Biochemist: An exposed phenylalanine among acidic residues marks this site on a carrier domain-containing protein from Actinomycetes. The binder is an antibody Fv.

Target: MTDVGVPGRGELARIIREAVSDVLGTDPEEIEETTDLRAEFRIDSLELMDIGARLETALRVALPVSDLTEAVTVGEAIDLVLSRLERPA

Starting binder: VH: QVQLQHSGGGLEQPGGSLRISCAASGFTIEHSWLSWVRQAPGKGLQWVSTIRSRTDNIHYADSVRGRFTVSRDTSKNMVYLQMNSLRVEDTALYYCVKMGIRSDFWGQGTLVTVSS VL: DIQMTQSPATLSVSPGETVTLSCRASQSVSSRVAWYRHKAGQAPMILVSGAFIRASGAPARFSGSGYGTEFTLTITSLQSEDFAVYYCLQIYSFPYTFGQGTKVEVK

Folding the sequences together gives this model.
């Protein structure tokens, strides 16, 4: 049931932190909403694509990498993905 | 305060078995990346194994695969390393490690000695 | 397996000097390299992760750099506690692998 619906912001934040955690090999707790993944963790394009692919699978939605690159912080990425999920695709 | 407390080391004979333990406090192991790292006398650090958060994905160094098994007990917040078919070269100080980017946390280490 | 090769094997220096330690990966590991200081009788201490991120609690005199296959750790103004063995670790792909270590000793 919940896998098809739009998750609340808290659940989406968990999903995003888990995807980042799986790519970077670190606890989700180290990934804060203020975290700038590019500046602070130096994620590269392949890692961002991997994160995006994991999110697409978990949320069953298309998430072009260009959309994710517009967010500077994790919190901004959460909000951007949430807004995408709340719009008719 | 994150802490990792070791127990269970000791002396074994080649071919024997031993289980060493790591008690975690200040965080829940269920969501953590945890590794075992060892150092043999006079040698450098060697990665032994890593368990991902959820226990779905566990990885081992080639030298221990098939002989060592990592497990956890989330109700006790404990991580275990079961060491079977021990060899003299498994003699080492064994550390459990909470992996992280901004910091990691190491236990004090427990000595495992394998000799006749 | 990805091999991590550290150089030099041993470095003899005086307190207050600036040193640079090197670590080379046998294939690209992106920026997924950590540096540790290991003093006898103590657990290893992380100094740098992600090639350049100074770890929480690591003194400001430690800095790292690198990407791909070549990585360095720089220690400015060596202190007495810095005479130790230093290890690099790649966490890019399993199996994770340490370098063989660089011993920094007093001249």
């Amino acid at each position: 049931m919940t896998d098809v619906g739009v998750p609340g912001r808290g659940e989406l934040a968990r999903i995003i932190r888990e995807a980042v955690s799986d790519v970077l090999g670190t606890d989700p707790e180290e990934i804060e909403e203020t975290t700038d993944l590019r500046a602070e963790f130096r994620i590269d394009s392949l890692e961002l694509m991997d994160i995006g692919a994991r999110l697409e699978t978990a949320l069953r939605v298309a998430l072009p990498v260009s959309d994710l690159t517009e967010a500077v912080t994790v919190g901004e990425a959460i909000d951007l993905v949430l807004s995408r999920l709340e719009r008719p695709a | 305060q994150v802490q990792l407390q070791h127990s269970g080391g000791g002396l074994e004979q080649p071919g024997g078995s031993l289980r060493i333990s790591c008690a975690a406090s200040g965080f829940t192991i269920e969501h953590s990346w945890l590794s075992w790292v060892r150092q043999a006398p006079g040698k450098g650090l060697q990665w032994v194994s890593t368990i991902r958060s959820r226990t779905d994905n566990i990885h081992y160094a080639d030298s221990v695969r098939g002989r060592f098994t990592v497990s956890r007990d989330t109700s006790k917040n404990m991580v275990y390393l079961q060491m079977n078919s021990l060899r003299v070269e498994d003699t080492a100080l064994y550390y459990c490690v909470k992996m992280g980017i901004r910091s990691d946390f190491w236990g004090q280490g427990t000595l495992v000695t394998v000799s006749s | 397996d990805i091999q991590m090769t550290q150089s030099p094997a041993t470095l003899s220096v005086s307190p207050g000097e600036t040193v640079t330690l090197s670590c080379r990966a046998s294939q690209s590991v992106s920026s997924r390299v950590a540096w540790y200081r290991h003093k006898a009788g103590q657990a290893p201490m992380i100094l740098v992760s992600g090639a350049f991120i100074r770890a929480s609690g690591a003194p400001a005199r430690f800095s790292g750099s690198g990407y791909g296959t070549e990585f360095t750790l720089t220690i400015t103004s060596l202190q007495s506690e810095d005479f130790a063995v230093y290890y690099c670790l790649q966490i890019y792909s399993f199996p994770y692998t340490f370098g063989q270590g660089t011993k920094v000793e007093v001249k």

Numbering is sequential along each chain. H: and L: mark the binder's heavy and light chains, and target residues have no prefix. Each candidate is compared with the template, the best design so far.

Structural biologist: All structures and outcomes here are computed predictions, and real binding may differ.

Biochemist: Is H:W33→H with L:R32→N beneficial for engaging the target?

Structural biologist: No, it is predicted to be very detrimental. H:W33 lies against G25 and T26 and hydrogen-bonds to S21, while L:R32 pairs with E47 and bonds to the backbone of F41 and R42. The smaller replacements probably cannot reach as far, though no reliable pose emerges.

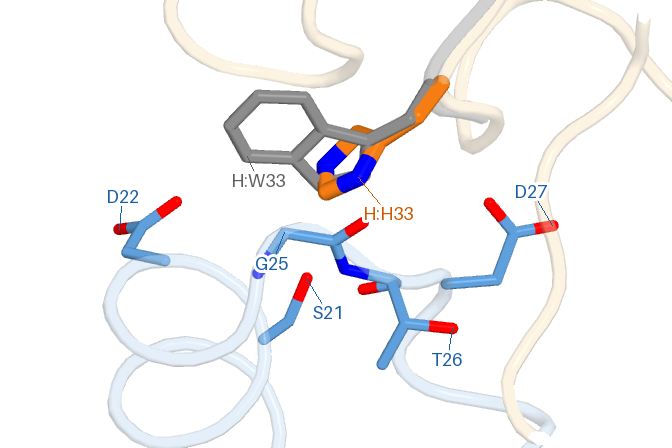
H:W33→H overlaid on the template pose near S21, G25, T26 and D27, with the old side chain gray, the new orange and target residues blue. Here and below, any dashes link polar atoms that lie close in one sampled model; the discussion ignores those that don't recur across predictions.

Biochemist: With H:S32→N and H:I101→P, does the binder become less sticky?

Structural biologist: Yes, much less, the prediction says. H:S32 hydrogen-bonds to D27; H:I101 nestles against L24, T26 and F41, its backbone bonding to E30. The new contacts are uncertain, but proline lacks an amide hydrogen and may distort CDR-H3.

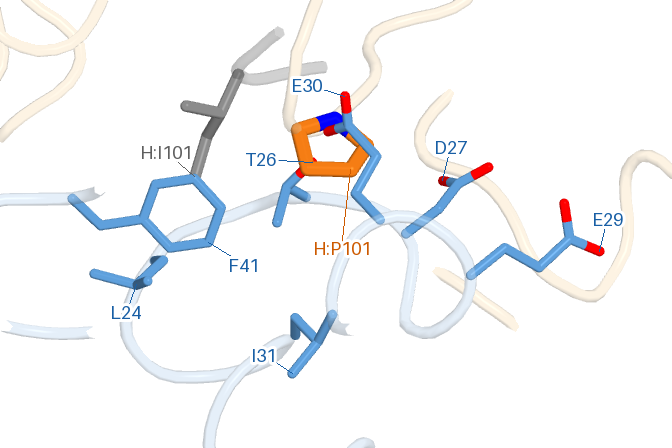
H:I101→P overlaid on the template pose near L24, T26, E30 and F41.

Biochemist: Is H:R102→A with L:I53→D favourable or unfavourable?

Structural biologist: Strongly unfavourable, as modelled. Both original residues touch F41, and H:R102 also salt-bridges E40. The candidate cannot be placed confidently; plausibly it uncovers the ring and brings a carboxylate toward an acidic surface.

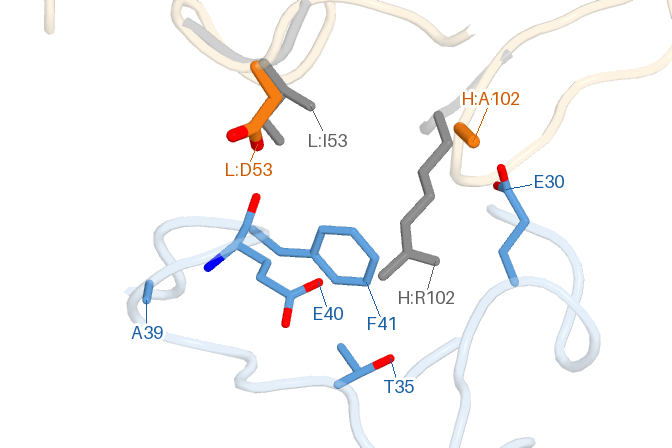
H:R102→A and L:I53→D overlaid on the template pose near E30, E40 and F41.

Biochemist: Does H:S103→I with L:S30→N improve recognition?

Structural biologist: No, predicted recognition worsens sharply. H:S103 grazes E30, and L:S30 hydrogen-bonds to D44. Larger side chains might crowd these spots, but without a dependable pose the cause stays open.

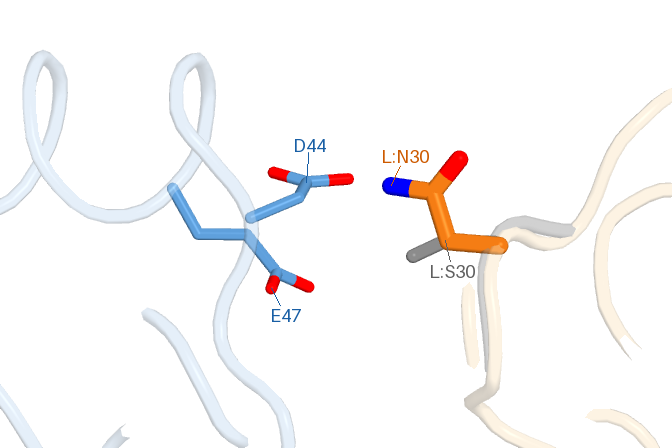
L:S30→N overlaid on the template pose near D44 and E47.

Biochemist: Can H:S32→D with H:R54→L be regarded as beneficial?

Structural biologist: No, it is expected to be highly detrimental. H:S32 bonds to D27, which an aspartate would probably repel. H:R54 sits near the like-charged R14 but pairs with E18, as leucine cannot. The new arrangement is unresolved.

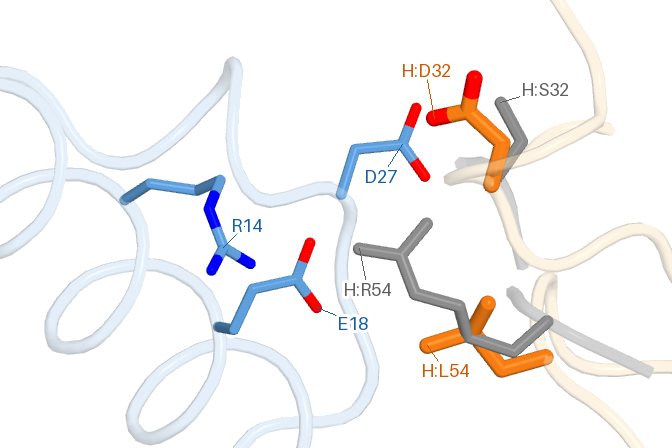
H:R54→L and H:S32→D overlaid on the template pose near R14, E18 and D27.

Biochemist: Do H:N57→E and H:R102→K make it less sticky?

Structural biologist: Yes, less sticky in the prediction. H:N57 has no steady contact, whereas H:R102 engages E30, E40 and F41. With no trustworthy pose, either the added negative charge or the lost guanidinium could be responsible.

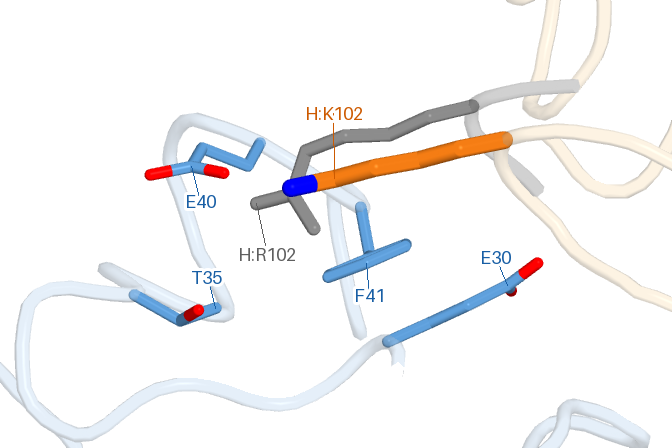
H:R102→K near E30, E40 and F41.

Biochemist: Is H:R52→K with L:S31→P favourable?

Structural biologist: It is computed to be very unfavourable. H:R52 salt-bridges D22, and L:S31 brushes F41 and R42. Lysine keeps the charge, while proline could bend CDR-L1, but the candidate's placement is too uncertain to tell.

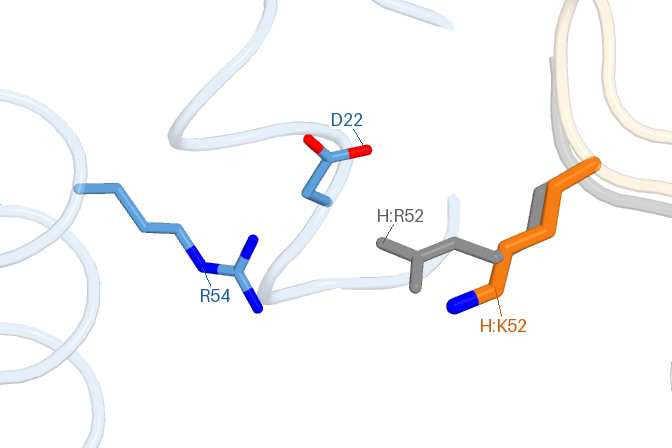
H:R52→K overlaid on the template pose near the target's D22 and R54.

Biochemist: Do H:S32→F and H:K98→R confer better recognition?

Structural biologist: No, modelled recognition is far worse. Both original residues hold D27, serine by a hydrogen bond and lysine by a salt bridge. No convincing pose results, perhaps because bulkier groups cannot share that carboxylate.

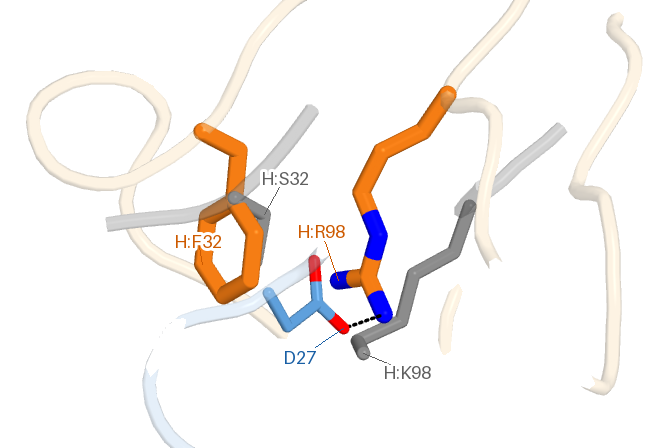
H:S32→F and H:K98→R near D27.

Biochemist: Does engagement benefit from H:R102→K with L:I53→N?

Structural biologist: No, the pair is predicted to be inconsequential, so the template stays. Lysine retains the E40 salt bridge and its own backbone bond to E30. L:N53 trades contact with F41 for a bond to the E40 backbone. Elsewhere, the light chain gains contacts with F41 and R42 but loses bonds to D44. Lysine thus seems tolerable, casting suspicion on H:N57→E earlier.

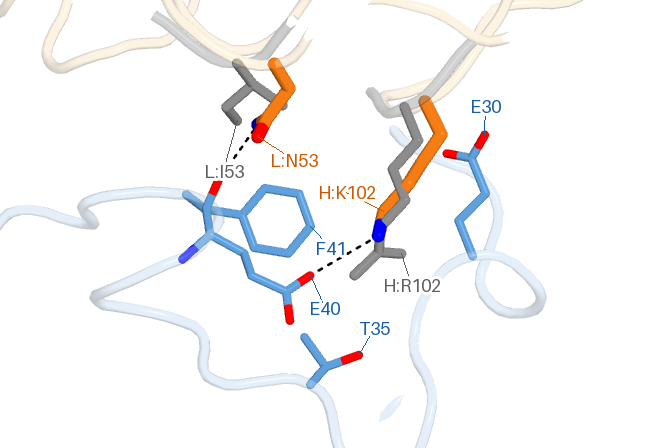
H:R102→K and L:I53→N near E30, E40 and F41.

Biochemist: With H:R102→S and H:S103→R, does stickiness drop?

Structural biologist: Yes, it is expected to drop. Serine cannot replace the salt bridge from H:R102 to E40, and arginine next door, where H:S103 only skims E30, apparently fails to compensate. The new contacts remain unclear.

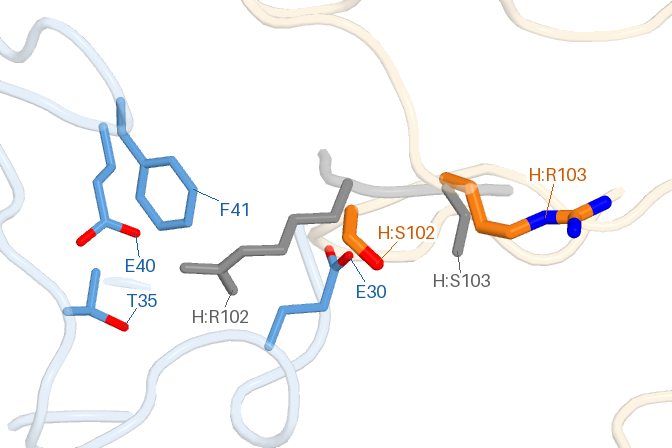
H:R102→S and H:S103→R overlaid on the template pose near E30, E40 and F41.

Biochemist: Favourable or unfavourable: H:G100→A with L:R32→N?

Structural biologist: Markedly unfavourable, by prediction. H:G100 lightly touches T26 and E30, where a methyl might crowd the loop. There is no settled pose, but both candidates carrying L:R32→N fare badly, suggesting that its E47 salt bridge matters.

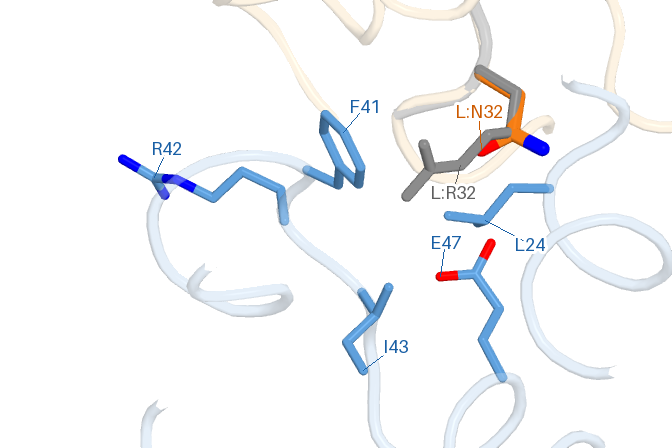
L:R32→N overlaid on the template pose near F41, R42 and E47.

Biochemist: Does H:R52→K with H:R54→G improve recognition?

Structural biologist: Yes, predicted recognition improves, and this becomes the template. H:K52 keeps the D22 salt bridge. Glycine gives up E18 but removes a positive charge near R14, possibly easing repulsion or freeing the loop. H:W33 now rests against S21 instead of hydrogen-bonding to it. Neither substitution earns sole credit, though L:S31→P now looks the likelier culprit in the earlier H:R52→K pair.

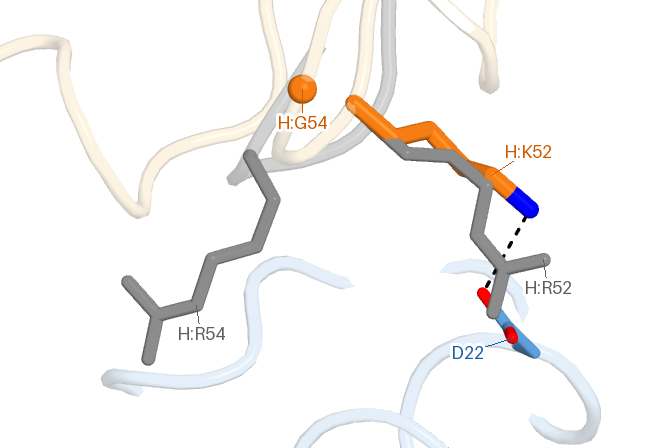
H:R52→K and H:R54→G near D22, with the old binder overlaid on the new pose.

Biochemist: Is H:H31→G with L:F94→R beneficial?

Structural biologist: No, it is modelled as detrimental. Glycine loses histidine's faint contact with E29, and arginine merely grazes D22 and G25, where phenylalanine had no steady partner. H:K52 gains E18 and S21, but lost contacts between H:W33 and S21 and between L:Y67 and D44 may outweigh that.

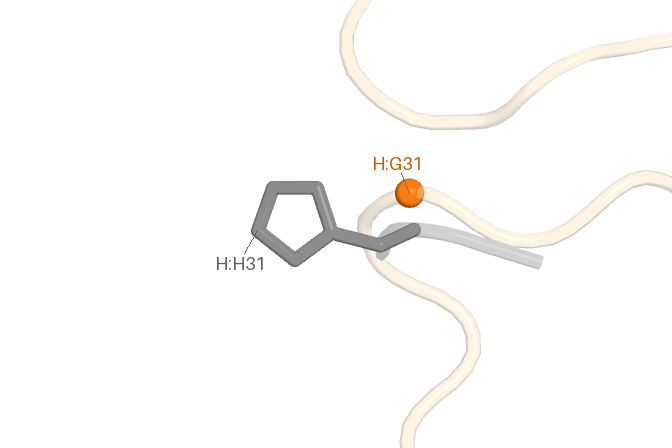
H:H31→G with the old binder overlaid on the new pose and no target residue close enough to draw.

Biochemist: Is the binder less sticky with L:S31→Y and L:R32→M?

Structural biologist: Yes, far less, as computed. In this template L:R32 touches L24, bonds to the F41 backbone and pairs with E47. Methionine offers length without charge, and tyrosine may be too large beside F41 and R42, though neither is reliably placed.

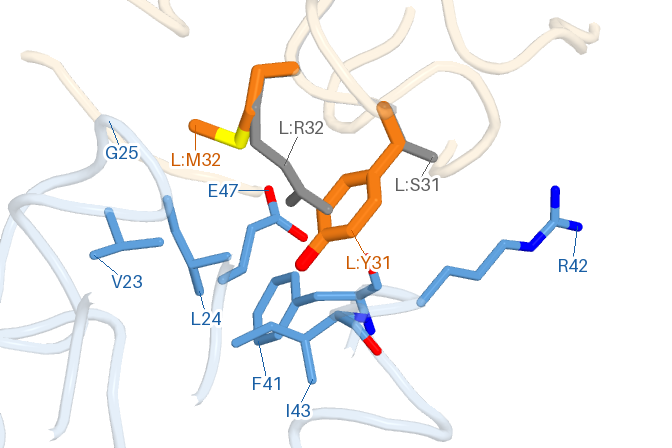
L:R32→M and L:S31→Y overlaid on the template pose near L24, F41, R42 and E47.

Biochemist: Would you call H:M99→Q with L:Y92→R favourable or unfavourable?

Structural biologist: Favourable in the prediction, and both enter the template. L:Y92 hardly reaches E47, whereas arginine forms a salt bridge with D50. H:Q99 only brushes D27, as methionine does, and L:S30 loses a bond to E47. The new charge pair is the likeliest explanation, although it is not tested alone.

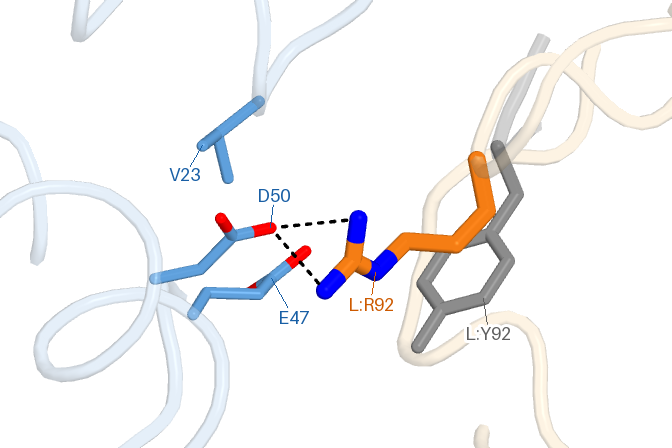
L:Y92→R near V23, E47 and D50.

Biochemist: Does H:S32→A with L:R32→K give better recognition?

Structural biologist: No, recognition is predicted to worsen greatly. Alanine lacks the hydroxyl that bonds to D27. Lysine keeps the charge but may not span E47 and the F41 backbone as arginine does. The pose is doubtful, and either could be to blame.

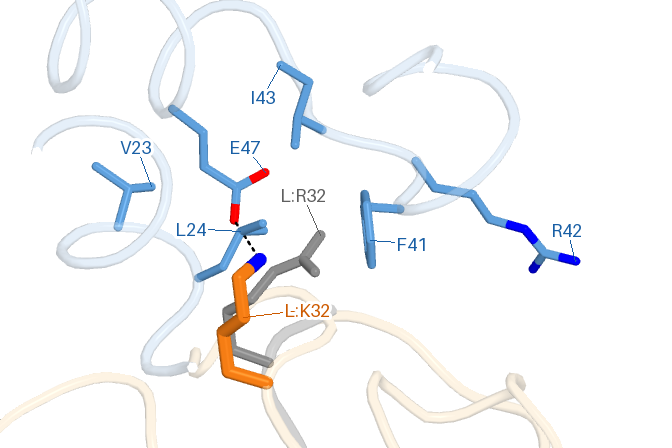
L:R32→K near L24, F41 and E47.

Biochemist: Which design is best overall?

Structural biologist: The one carrying H:R52→K, H:R54→G, H:M99→Q and L:Y92→R. It is predicted to be far better than the start, with moderate confidence in its interface.

Its sequence: VH: QVQLQHSGGGLEQPGGSLRISCAASGFTIEHSWLSWVRQAPGKGLQWVSTIKSGTDNIHYADSVRGRFTVSRDTSKNMVYLQMNSLRVEDTALYYCVKQGIRSDFWGQGTLVTVSS VL: DIQMTQSPATLSVSPGETVTLSCRASQSVSSRVAWYRHKAGQAPMILVSGAFIRASGAPARFSGSGYGTEFTLTITSLQSEDFAVYYCLQIRSFPYTFGQGTKVEVK

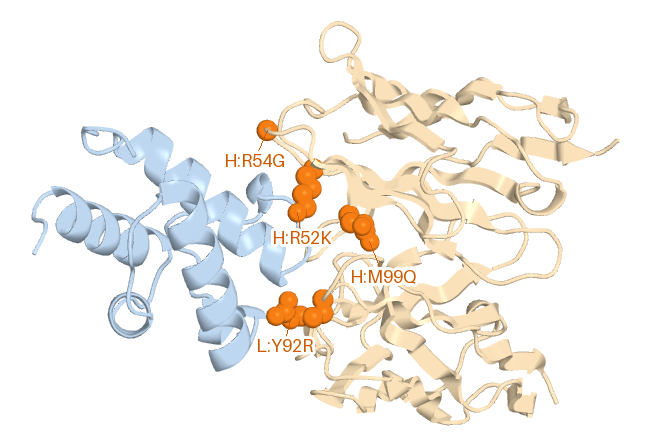
The final complex, with the target pale blue, the binder pale orange and side chains that differ from the start as orange spheres.

Biochemist: What does this target want from a binder?

Structural biologist: The predictions favour positive side chains that meet particular carboxylates: H:K52 at D22, H:K98 at D27, L:R32 at E47 and L:R92 at D50, with arginine or lysine at H:102 near E40. They favour the broad ring of H:W33 over G25 and T26, and hydrophobic cover for F41 from H:I101, L:F52 and L:I53, although asparagine seems tolerable at L:53. Hydroxyls suit H:32 beside D27, and L:30 and L:67 beside D44.

They argue against new acidic residues, proline in the contacting loops, crowding around D27 and replacing L:R32, and perhaps against positive charge near R14. Because every substitution comes paired with another, these single-position preferences remain inferences.